The target was a putative transcriptional regulator from bacteria, possibly a single domain of it: MIRYHLKHLIADLELKLGQRVSLKEISEKTGIHLSTLSRIANQKAANTTIGNLEKICLFFDCSIGDLVEILPDQEGISQKQAK

The starting binder was a nanobody (VHH) of 119 residues: EVQLQESGGGLVQAGGSLRLSCAASGRTFRILRMGWFRQAPGKEREFVAEINVVTGRAYYADSVKGRFTISRDNAKNTVYLQMNSLKPEDTAVYYCAANTLVDGPYDYWGQGTQVTVSS

Co-folded model of the target and the binder:
Amino acid sequence: MIRYHLKHLIADLELKLGQRVSLKEISEKTGIHLSTLSRIANQKAANTTIGNLEKICLFFDCSIGDLVEILPDQEGISQKQAK
Amino acid sequence: EVQLQESGGGLVQAGGSLRLSCAASGRTFRILRMGWFRQAPGKEREFVAEINVVTGRAYYADSVKGRFTISRDNAKNTVYLQMNSLKPEDTAVYYCAANTLVDGPYDYWGQGTQVTVSS
Repeated sequence: MIRYHLKHLIADLELKLGQRVSLKEISEKTGIHLSTLSRIANQKAANTTIGNLEKICLFFDCSIGDLVEILPDQEGISQKQAK
Repeated sequence: EVQLQESGGGLVQAGGSLRLSCAASGRTFRILRMGWFRQAPGKEREFVAEINVVTGRAYYADSVKGRFTISRDNAKNTVYLQMNSLKPEDTAVYYCAANTLVDGPYDYWGQGTQVTVSS
């Protein structure tokens, strides 16, 4: 499964700046629709474009690996191990 | 609307230093990057340096790396270009510029400030 670290990137930037960084500001500066950013932040974006990921990385001056992580299916593994 | 005003240009001897300032006003919350470009007579405008005013990350043209430093003061909505070890070939009009989109062009420009480096 894909995990997006958008919330962590926002939290780290807010800590550095000492002020809030909203999804609205990110939307305005990336051109990505607010609803798309919300779905990415809440892990509800099953698929998004590589172009959107690039724009987010350009906003944060980060690598793609800082934004995106590929994980094994943790839910399925946990159920098997619990038995 | 974003407005940009440069200051700090002037005449300096080779090997000397100058600090340029660019004060942003208006809808400054929209600014993502601020940068410096320069244009010598008869030449095309060229990139010098830029800073992401949200993250603080800076980038430089190869011709100025190690000699110029861009910095920001977010409380004043101002960026600075510290120019050290100046050479006659640094003589140009220096323009401040700003953009508001990650993949967008520089849309906002100052009027420019003259830097002249004499030998």

The site was mostly helical. On the target, Leu13, Leu17, Leu58, Phe59 and Phe60 offered hydrophobic surface, alongside the polar Glu25, Lys29, Thr30 and Lys55, while Val21 and Asp61 lay in loops. The nanobody used all three binding loops: CDR1 met target Lys29, Leu58 and Phe59, CDR2 gathered around Asp61 and reached Leu13, and CDR3 set its Val102 against target Thr30, Lys55, Leu58 and Phe59. Numbering is sequential along each chain and follows no antibody scheme.

All structures and binding effects were computed predictions, and experiments might show something different.

## Candidate 1: positions 33 and 101

The first candidate changed binder arginine 33 to methionine and leucine 101 to glutamate. Arg33, in CDR1, had hydrogen-bonded to the backbone of target Leu58, and Leu101, in CDR3, had rested against target Lys29. The result was a far poorer predicted binder than the starting design, with no reliable placement on the target. Methionine cannot donate arginine's hydrogen bond, and glutamate put charge into a packing contact; either could have been responsible.

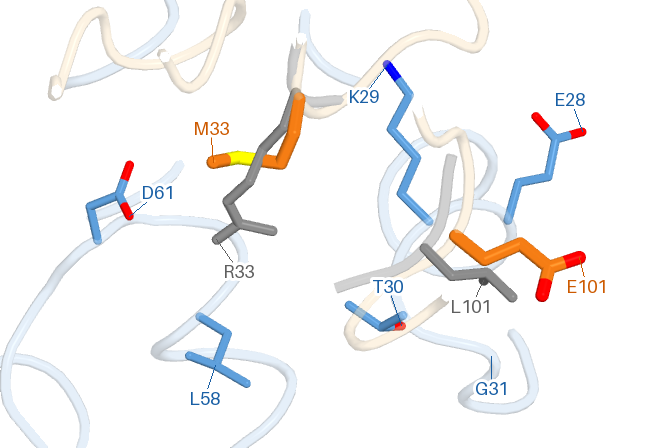
Arginine 33 to methionine and leucine 101 to glutamate, overlaid on the earlier pose near target Lys29, Leu58 and Asp61, with old side chains gray, new ones orange and target residues blue. In every panel, a dashed line is a polar contact in that particular model; some don't hold up in repeat predictions, and the text doesn't count them.

## Candidate 2: position 101

Binder leucine 101, which lay against target Lys29, was mutated to isoleucine. Predicted binding was essentially unchanged, and the starting design remained the current lead. Ile101 contacted target Lys29 and Thr30, suggesting that a differently branched side chain fitted without offering any advantage.

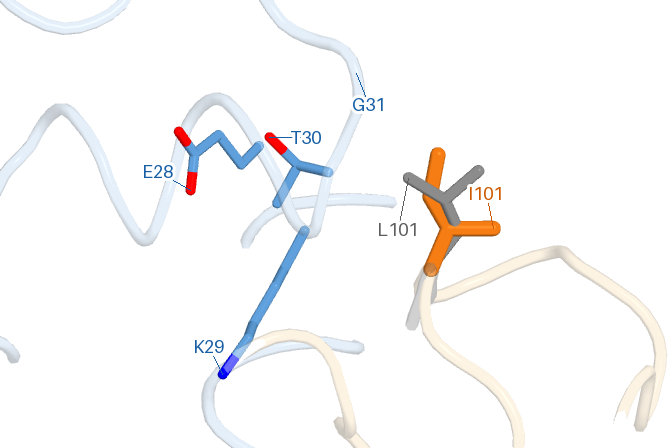
Leucine 101 to isoleucine, beside target Glu28, Lys29, Thr30 and Gly31.

## Candidate 3: positions 31, 52 and 59

This candidate combined isoleucine 31 to valine, asparagine 52 to isoleucine and tyrosine 59 to lysine. The Ile31 backbone had hydrogen-bonded to target Lys29. In CDR2, Asn52 had bonded to target Asp61 and the Phe59 backbone, while Tyr59 only grazed Asp61. The candidate was predicted to bind far more weakly, and its contacts could not be assigned. Loss of the asparagine amide was a plausible cause, since an isoleucine side chain forms no hydrogen bonds, but that mutation was not tested alone.

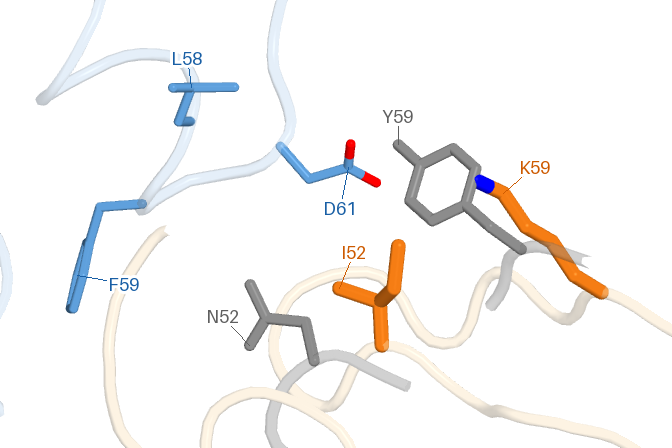
Asparagine 52 to isoleucine and tyrosine 59 to lysine, with target Leu58, Phe59 and Asp61.

## Candidate 4: position 31

Isoleucine 31 to valine was next made by itself, at a residue whose backbone had bonded to target Lys29. It was predicted to bind about as well as the current lead and was not kept. Val31 only brushed Lys29, so that bond appeared dispensable. The preceding loss therefore more likely involved position 52 or 59.

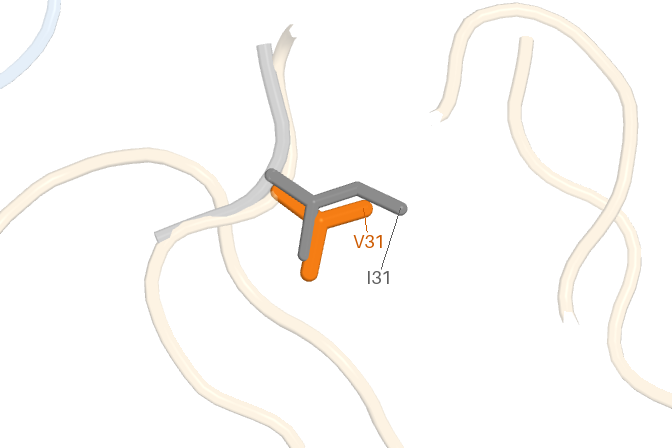
Isoleucine 31 to valine, with no target residue near enough to be drawn.

## Candidate 5: positions 29 and 101

Binder phenylalanine 29 was changed to leucine, and leucine 101 to tyrosine. Both had met target Lys29, the former through a backbone hydrogen bond and the latter by packing. The pair made a poorer predicted binder, without a dependable pose. The tyrosine ring may have been too bulky for position 101, although its effect could not be separated from that of Leu29.

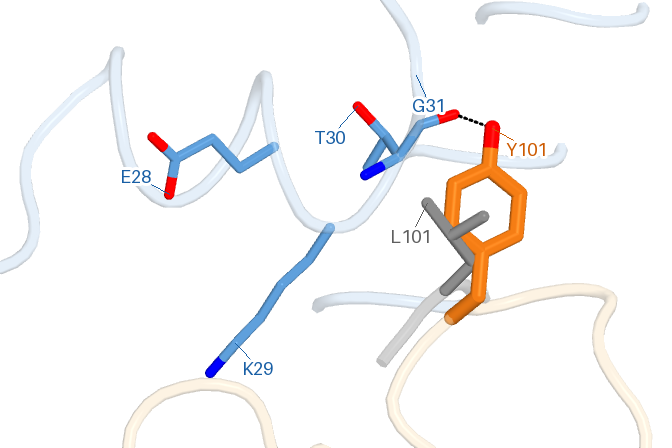
Leucine 101 to tyrosine, beside target Glu28, Lys29, Thr30 and Gly31.

## Candidate 6: positions 54, 101 and 103

The mutations were valine 54 to lysine, leucine 101 to isoleucine and aspartate 103 to glycine. Val54, in CDR2, had leaned on target Leu13 and Leu101 on target Lys29, while Asp103, in CDR3, had skimmed target Lys55. Predicted binding was far worse, and no trustworthy complex emerged. Because Ile101 had been neutral alone, suspicion fell on placing a charge beside hydrophobic Leu13, or on loosening CDR3 with glycine.

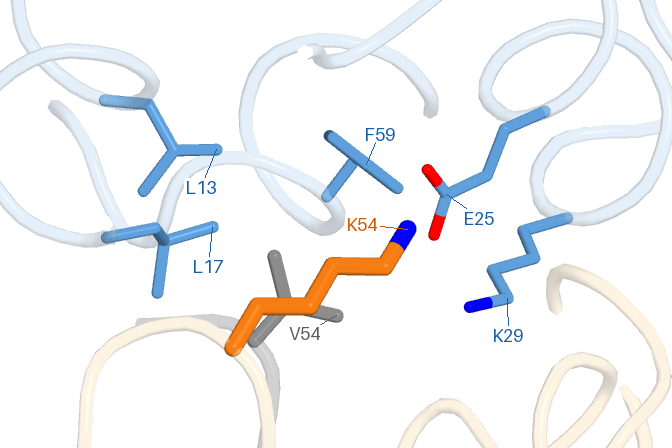
Valine 54 to lysine, overlaid on the earlier pose among target Leu13, Leu17, Glu25, Lys29 and Phe59.

## Candidate 7: position 55

In CDR2, threonine 55 was mutated to asparagine. The threonine had packed against target Phe60 and Asp61, hydrogen-bonded to Asp61, and bonded through its backbone to target Lys16. This candidate was predicted to bind more weakly, and its position on the target was uncertain. Polarity alone seemed insufficient: threonine holds a hydroxyl and a methyl close to the backbone, an arrangement the longer amide probably could not imitate.

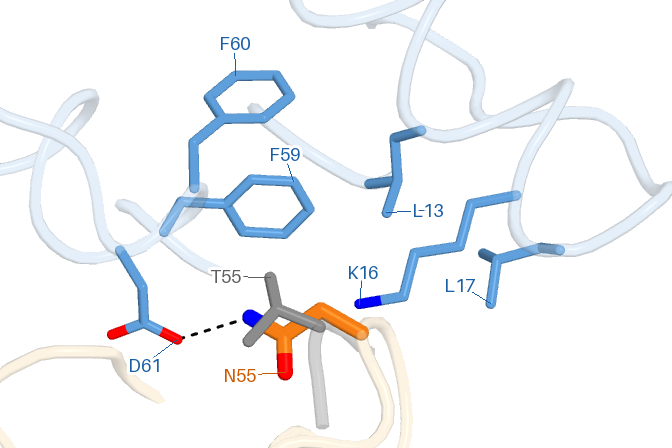
Threonine 55 to asparagine, near target Leu13, Lys16, Phe60 and Asp61.

## Candidate 8: position 100

Threonine 100 to leucine altered a CDR3 residue that had made only glancing contact with target Glu28 and Lys29. The mutant was a poorer predicted binder and could not be placed reliably. Such faint contacts did not explain the loss; an effect on loop shape was one possibility.

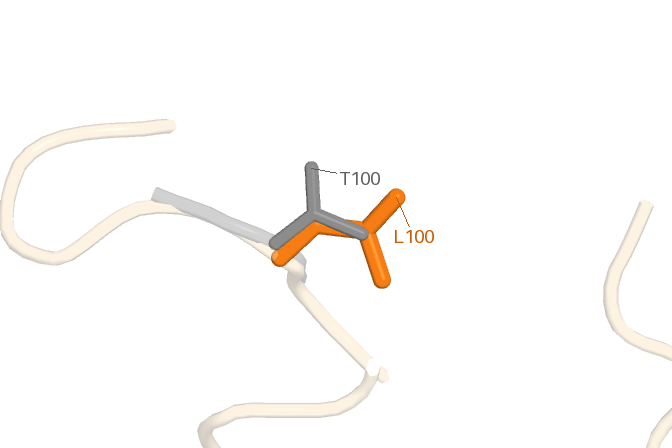
Threonine 100 to leucine, with no target residue within drawing range.

## Candidate 9: positions 29 and 30

Two CDR1 neighbors changed together, phenylalanine 29 to serine and arginine 30 to serine. Binder Phe29 had bonded through its backbone to target Lys29, which Arg30 scarcely reached. The candidate was predicted to bind more tightly and became the current lead, carrying both serines forward. Ser29 kept the backbone bond and Ser30 remained peripheral, so their contacts did not account for the gain. Removing a positive charge near the lysine may have helped, but neither mutation was isolated.

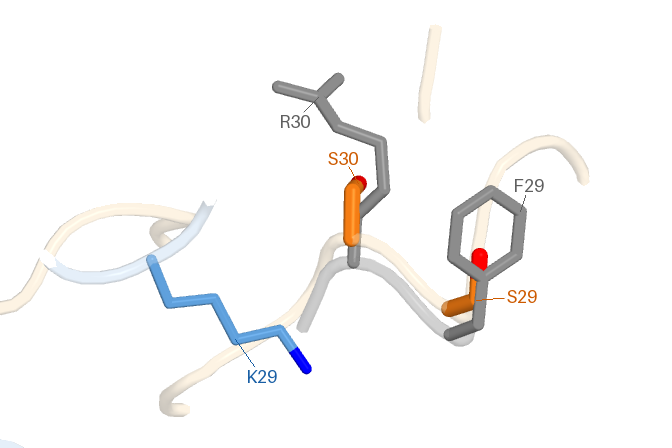
Phenylalanine 29 to serine and arginine 30 to serine, beside target Lys29.

## Candidate 10: positions 32 and 59

Leucine 32 to tryptophan was paired with tyrosine 59 to asparagine. Binder Leu32, in CDR1, had sat against target Lys29 and Phe59, and binder Tyr59 had lightly touched target Asp61. Predicted binding stayed about level, and neither mutation was retained.

Trp32 kept the same partners, while Asn59 made no lasting contact. Binder Arg57 gained a salt bridge to target Asp61, and Val54 and Val102 gained packing against target Glu25 and Lys29, respectively. However, binder Ile31 lost its bond to Lys29, and Arg33 lost both its bond to Leu58 and a salt bridge to Asp61. These exchanges may have roughly cancelled.

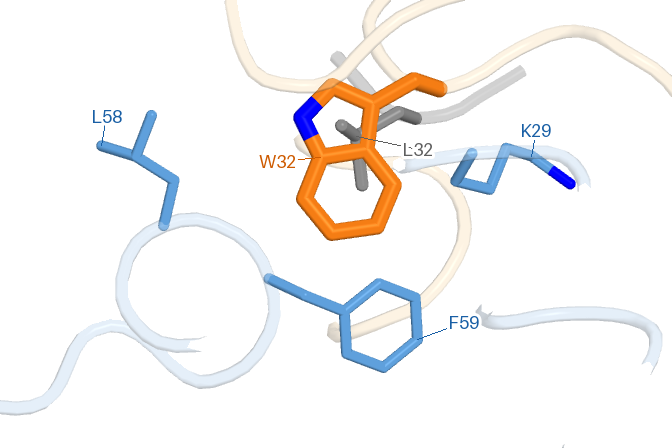
Leucine 32 to tryptophan, with target Lys29, Leu58 and Phe59.

## Candidate 11: positions 54, 57 and 100

This candidate carried valine 54 to lysine, arginine 57 to alanine and threonine 100 to tyrosine. In the current lead, Val54 lay against target Phe59, Arg57 of CDR2 against target Asp61, and Thr100 at the fringe of target Glu28 and Lys29. It was a far poorer predicted binder, with no credible pose. Each mutation was suspect: lysine brought charge to a hydrophobic contact, alanine removed a positive partner for Asp61, and tyrosine enlarged a position where leucine had already been unfavorable.

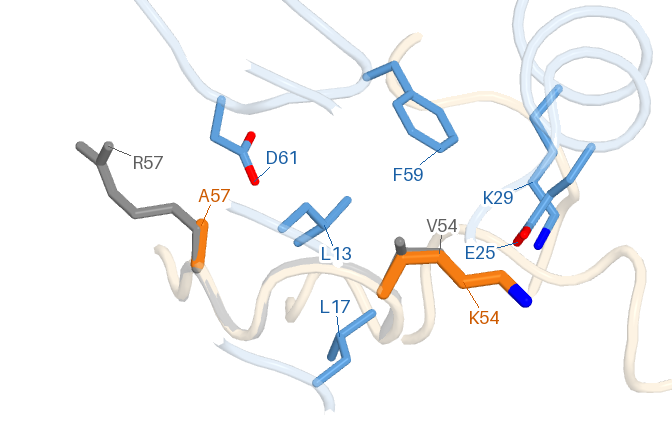
Valine 54 to lysine and arginine 57 to alanine, overlaid on the earlier pose near target Leu13, Phe59 and Asp61.

## Candidate 12: positions 52 and 103

Asparagine 52 to serine accompanied aspartate 103 to glycine. Asn52 had linked target Asp61 and the Phe59 backbone through hydrogen bonds, whereas Asp103 had hardly met target Lys55. The candidate was predicted to bind far worse, and its interface was unresolved. Serine was perhaps too short to span both partners, though Gly103 had also appeared in an earlier large loss and could not be excluded.

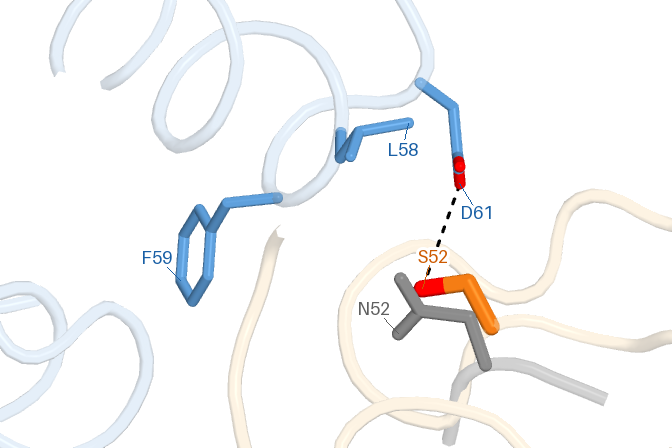
Asparagine 52 to serine, with target Leu58, Phe59 and Asp61.

## Candidate 13: positions 57 and 100

Arginine 57 was mutated to threonine, and threonine 100 to aspartate. Arg57 had lain along target Asp61, and Thr100 had grazed target Glu28 and Lys29. Far weaker binding was predicted, with no well-defined complex. Both mutations made the binder more negative near acidic target residues, so unfavorable electrostatics was a reasonable inference, as was a disturbed CDR3.

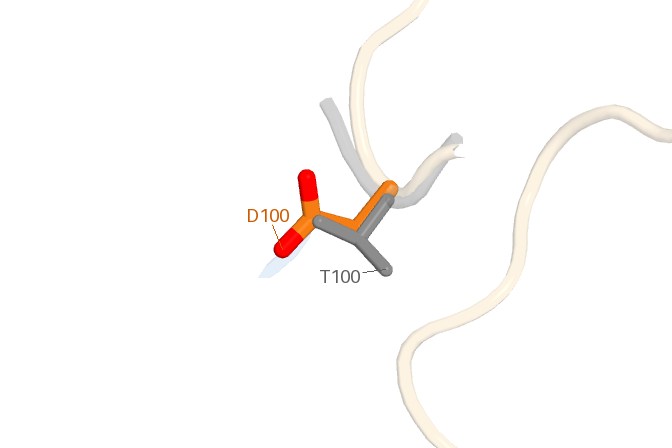
Threonine 100 to aspartate, overlaid on the earlier pose, with no target residue close enough to show.

## Candidate 14: positions 53, 54 and 101

The mutations were valine 53 to leucine, valine 54 to tyrosine and leucine 101 to glycine. Val53 had lacked a steady partner, Val54 had rested on target Phe59, and Leu101 on target Lys29. This candidate was predicted to bind far more tightly, and all three mutations passed into the current lead.

Tyr54 nestled against target Leu13, Val21, Lys29 and Phe59 and hydrogen-bonded to Glu25 and Lys29. Leu53 just reached target Leu17, and Gly101 only brushed Lys29. The backbone bonds from binder Ile31 to target Lys29 and from Thr55 to target Lys16 disappeared. The contacts suggested that tyrosine filled a hydrophobic patch while its hydroxyl engaged the polar rim, although the gain could be credited only to the three mutations together.

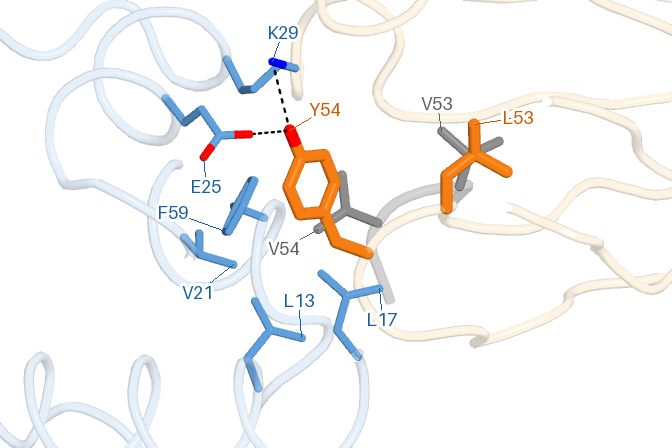
Valine 54 to tyrosine and valine 53 to leucine, among target Leu13, Leu17, Val21, Glu25, Lys29 and Phe59.

## Candidate 15: position 99

Asparagine 99 to lysine changed a CDR3 residue with no persistent target contact. The result was a better predicted binder, which became the current lead. Lys99 had no steady partner either, leaving the improvement unexplained by its contacts. An indirect effect on loop conformation or overall charge was possible.

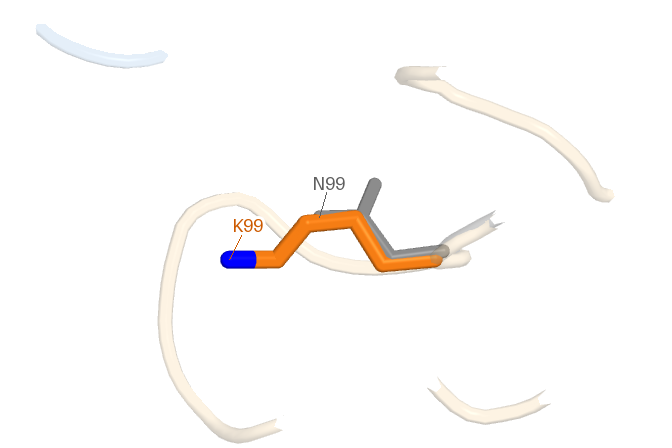
Asparagine 99 to lysine, with no target residue near enough to appear.

## Candidate 16: positions 29, 53 and 54

This candidate changed serine 29 to aspartate, leucine 53 to lysine and tyrosine 54 to isoleucine. The Ser29 backbone had bonded to target Lys29, and Leu53 had skimmed target Leu17. Tyr54 had contacted target Leu13, Val21, Glu25, Lys29 and Phe59, hydrogen-bonding to the charged pair. Predicted binding was far worse than for the current lead. Asp29 preserved the backbone bond, but Lys53 had no stable contact and Ile54 reached only Phe59. Loss of the tyrosine's network was the likeliest reason, though the new charges may have contributed.

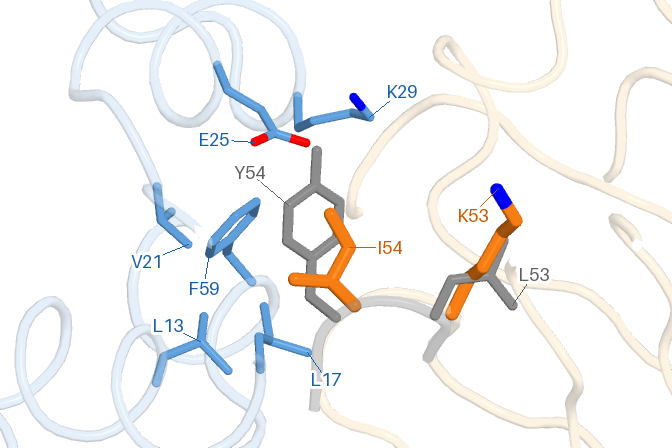
Tyrosine 54 to isoleucine and leucine 53 to lysine, among target Leu13, Leu17, Val21, Glu25, Lys29 and Phe59.

## Candidate 17: positions 54, 55 and 57

Within CDR2, tyrosine 54 was changed to phenylalanine, threonine 55 to alanine and arginine 57 to isoleucine. Tyr54 had covered the hydrophobic patch and bonded to target Glu25 and Lys29, Thr55 had met target Phe60 and bonded to Asp61, and Arg57 had packed against Asp61. The candidate was predicted to bind worse and was set aside.

Phe54 packed against target Leu13, Leu17, Glu25, Lys29 and Phe59, but without hydrogen bonds. Ala55 made only faint contacts, while Ile57 and now binder Tyr59 lay against Asp61. Much of the packing survived, which pointed to the missing hydroxyls or the lost positive charge without distinguishing among them.

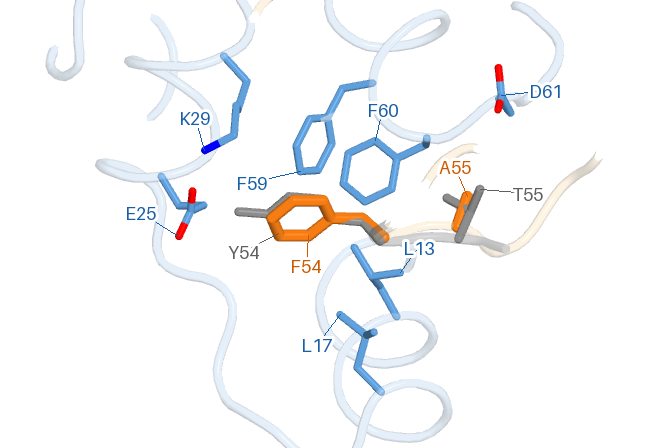
Tyrosine 54 to phenylalanine and threonine 55 to alanine, near target Leu13, Glu25, Lys29, Phe59, Phe60 and Asp61.

## The final design and the target's preferences

The best design overall was candidate 15, a far better predicted binder than the starting nanobody: EVQLQESGGGLVQAGGSLRLSCAASGRTSSILRMGWFRQAPGKEREFVAEINLYTGRAYYADSVKGRFTISRDNAKNTVYLQMNSLKPEDTAVYYCAAKTGVDGPYDYWGQGTQVTVSS

It carried phenylalanine 29 to serine, arginine 30 to serine, valine 53 to leucine, valine 54 to tyrosine, asparagine 99 to lysine and leucine 101 to glycine. Its interface was modelled with confidence.

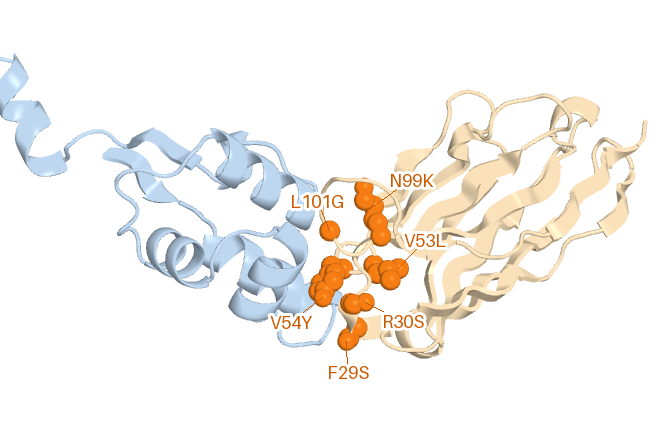
The final complex, with the target pale blue, the binder pale orange and side chains that differ from the start as orange spheres.

The predictions favored a hydrogen-bonding aromatic ring at binder position 54, where tyrosine served both the hydrophobic patch and target Glu25 and Lys29. Around target Asp61 they favored hydrogen-bond donors and positive charge, supplied by binder Arg33, Asn52, Thr55, Arg57 and Tyr59, although the last appeared replaceable. Arg33 and Asn52 also held the target backbone at Leu58 and Phe59. Hydrophobic packing came from binder Leu32, where tryptophan also seemed to fit, and from Val102, which bonded backbone to backbone with target Lys29 and was never varied.

At the margins, the predictions favored Lys99 and combinations with small residues at binder positions 29, 30 and 101. They disfavored asparagine at 55 and leucine at 100, each tested alone. With less certainty, because the mutations came in groups, they also argued against lysine or isoleucine at 54, glutamate or tyrosine at 101, glycine at 103, and replacing Arg33, Asn52 or Arg57 around the target's aspartate.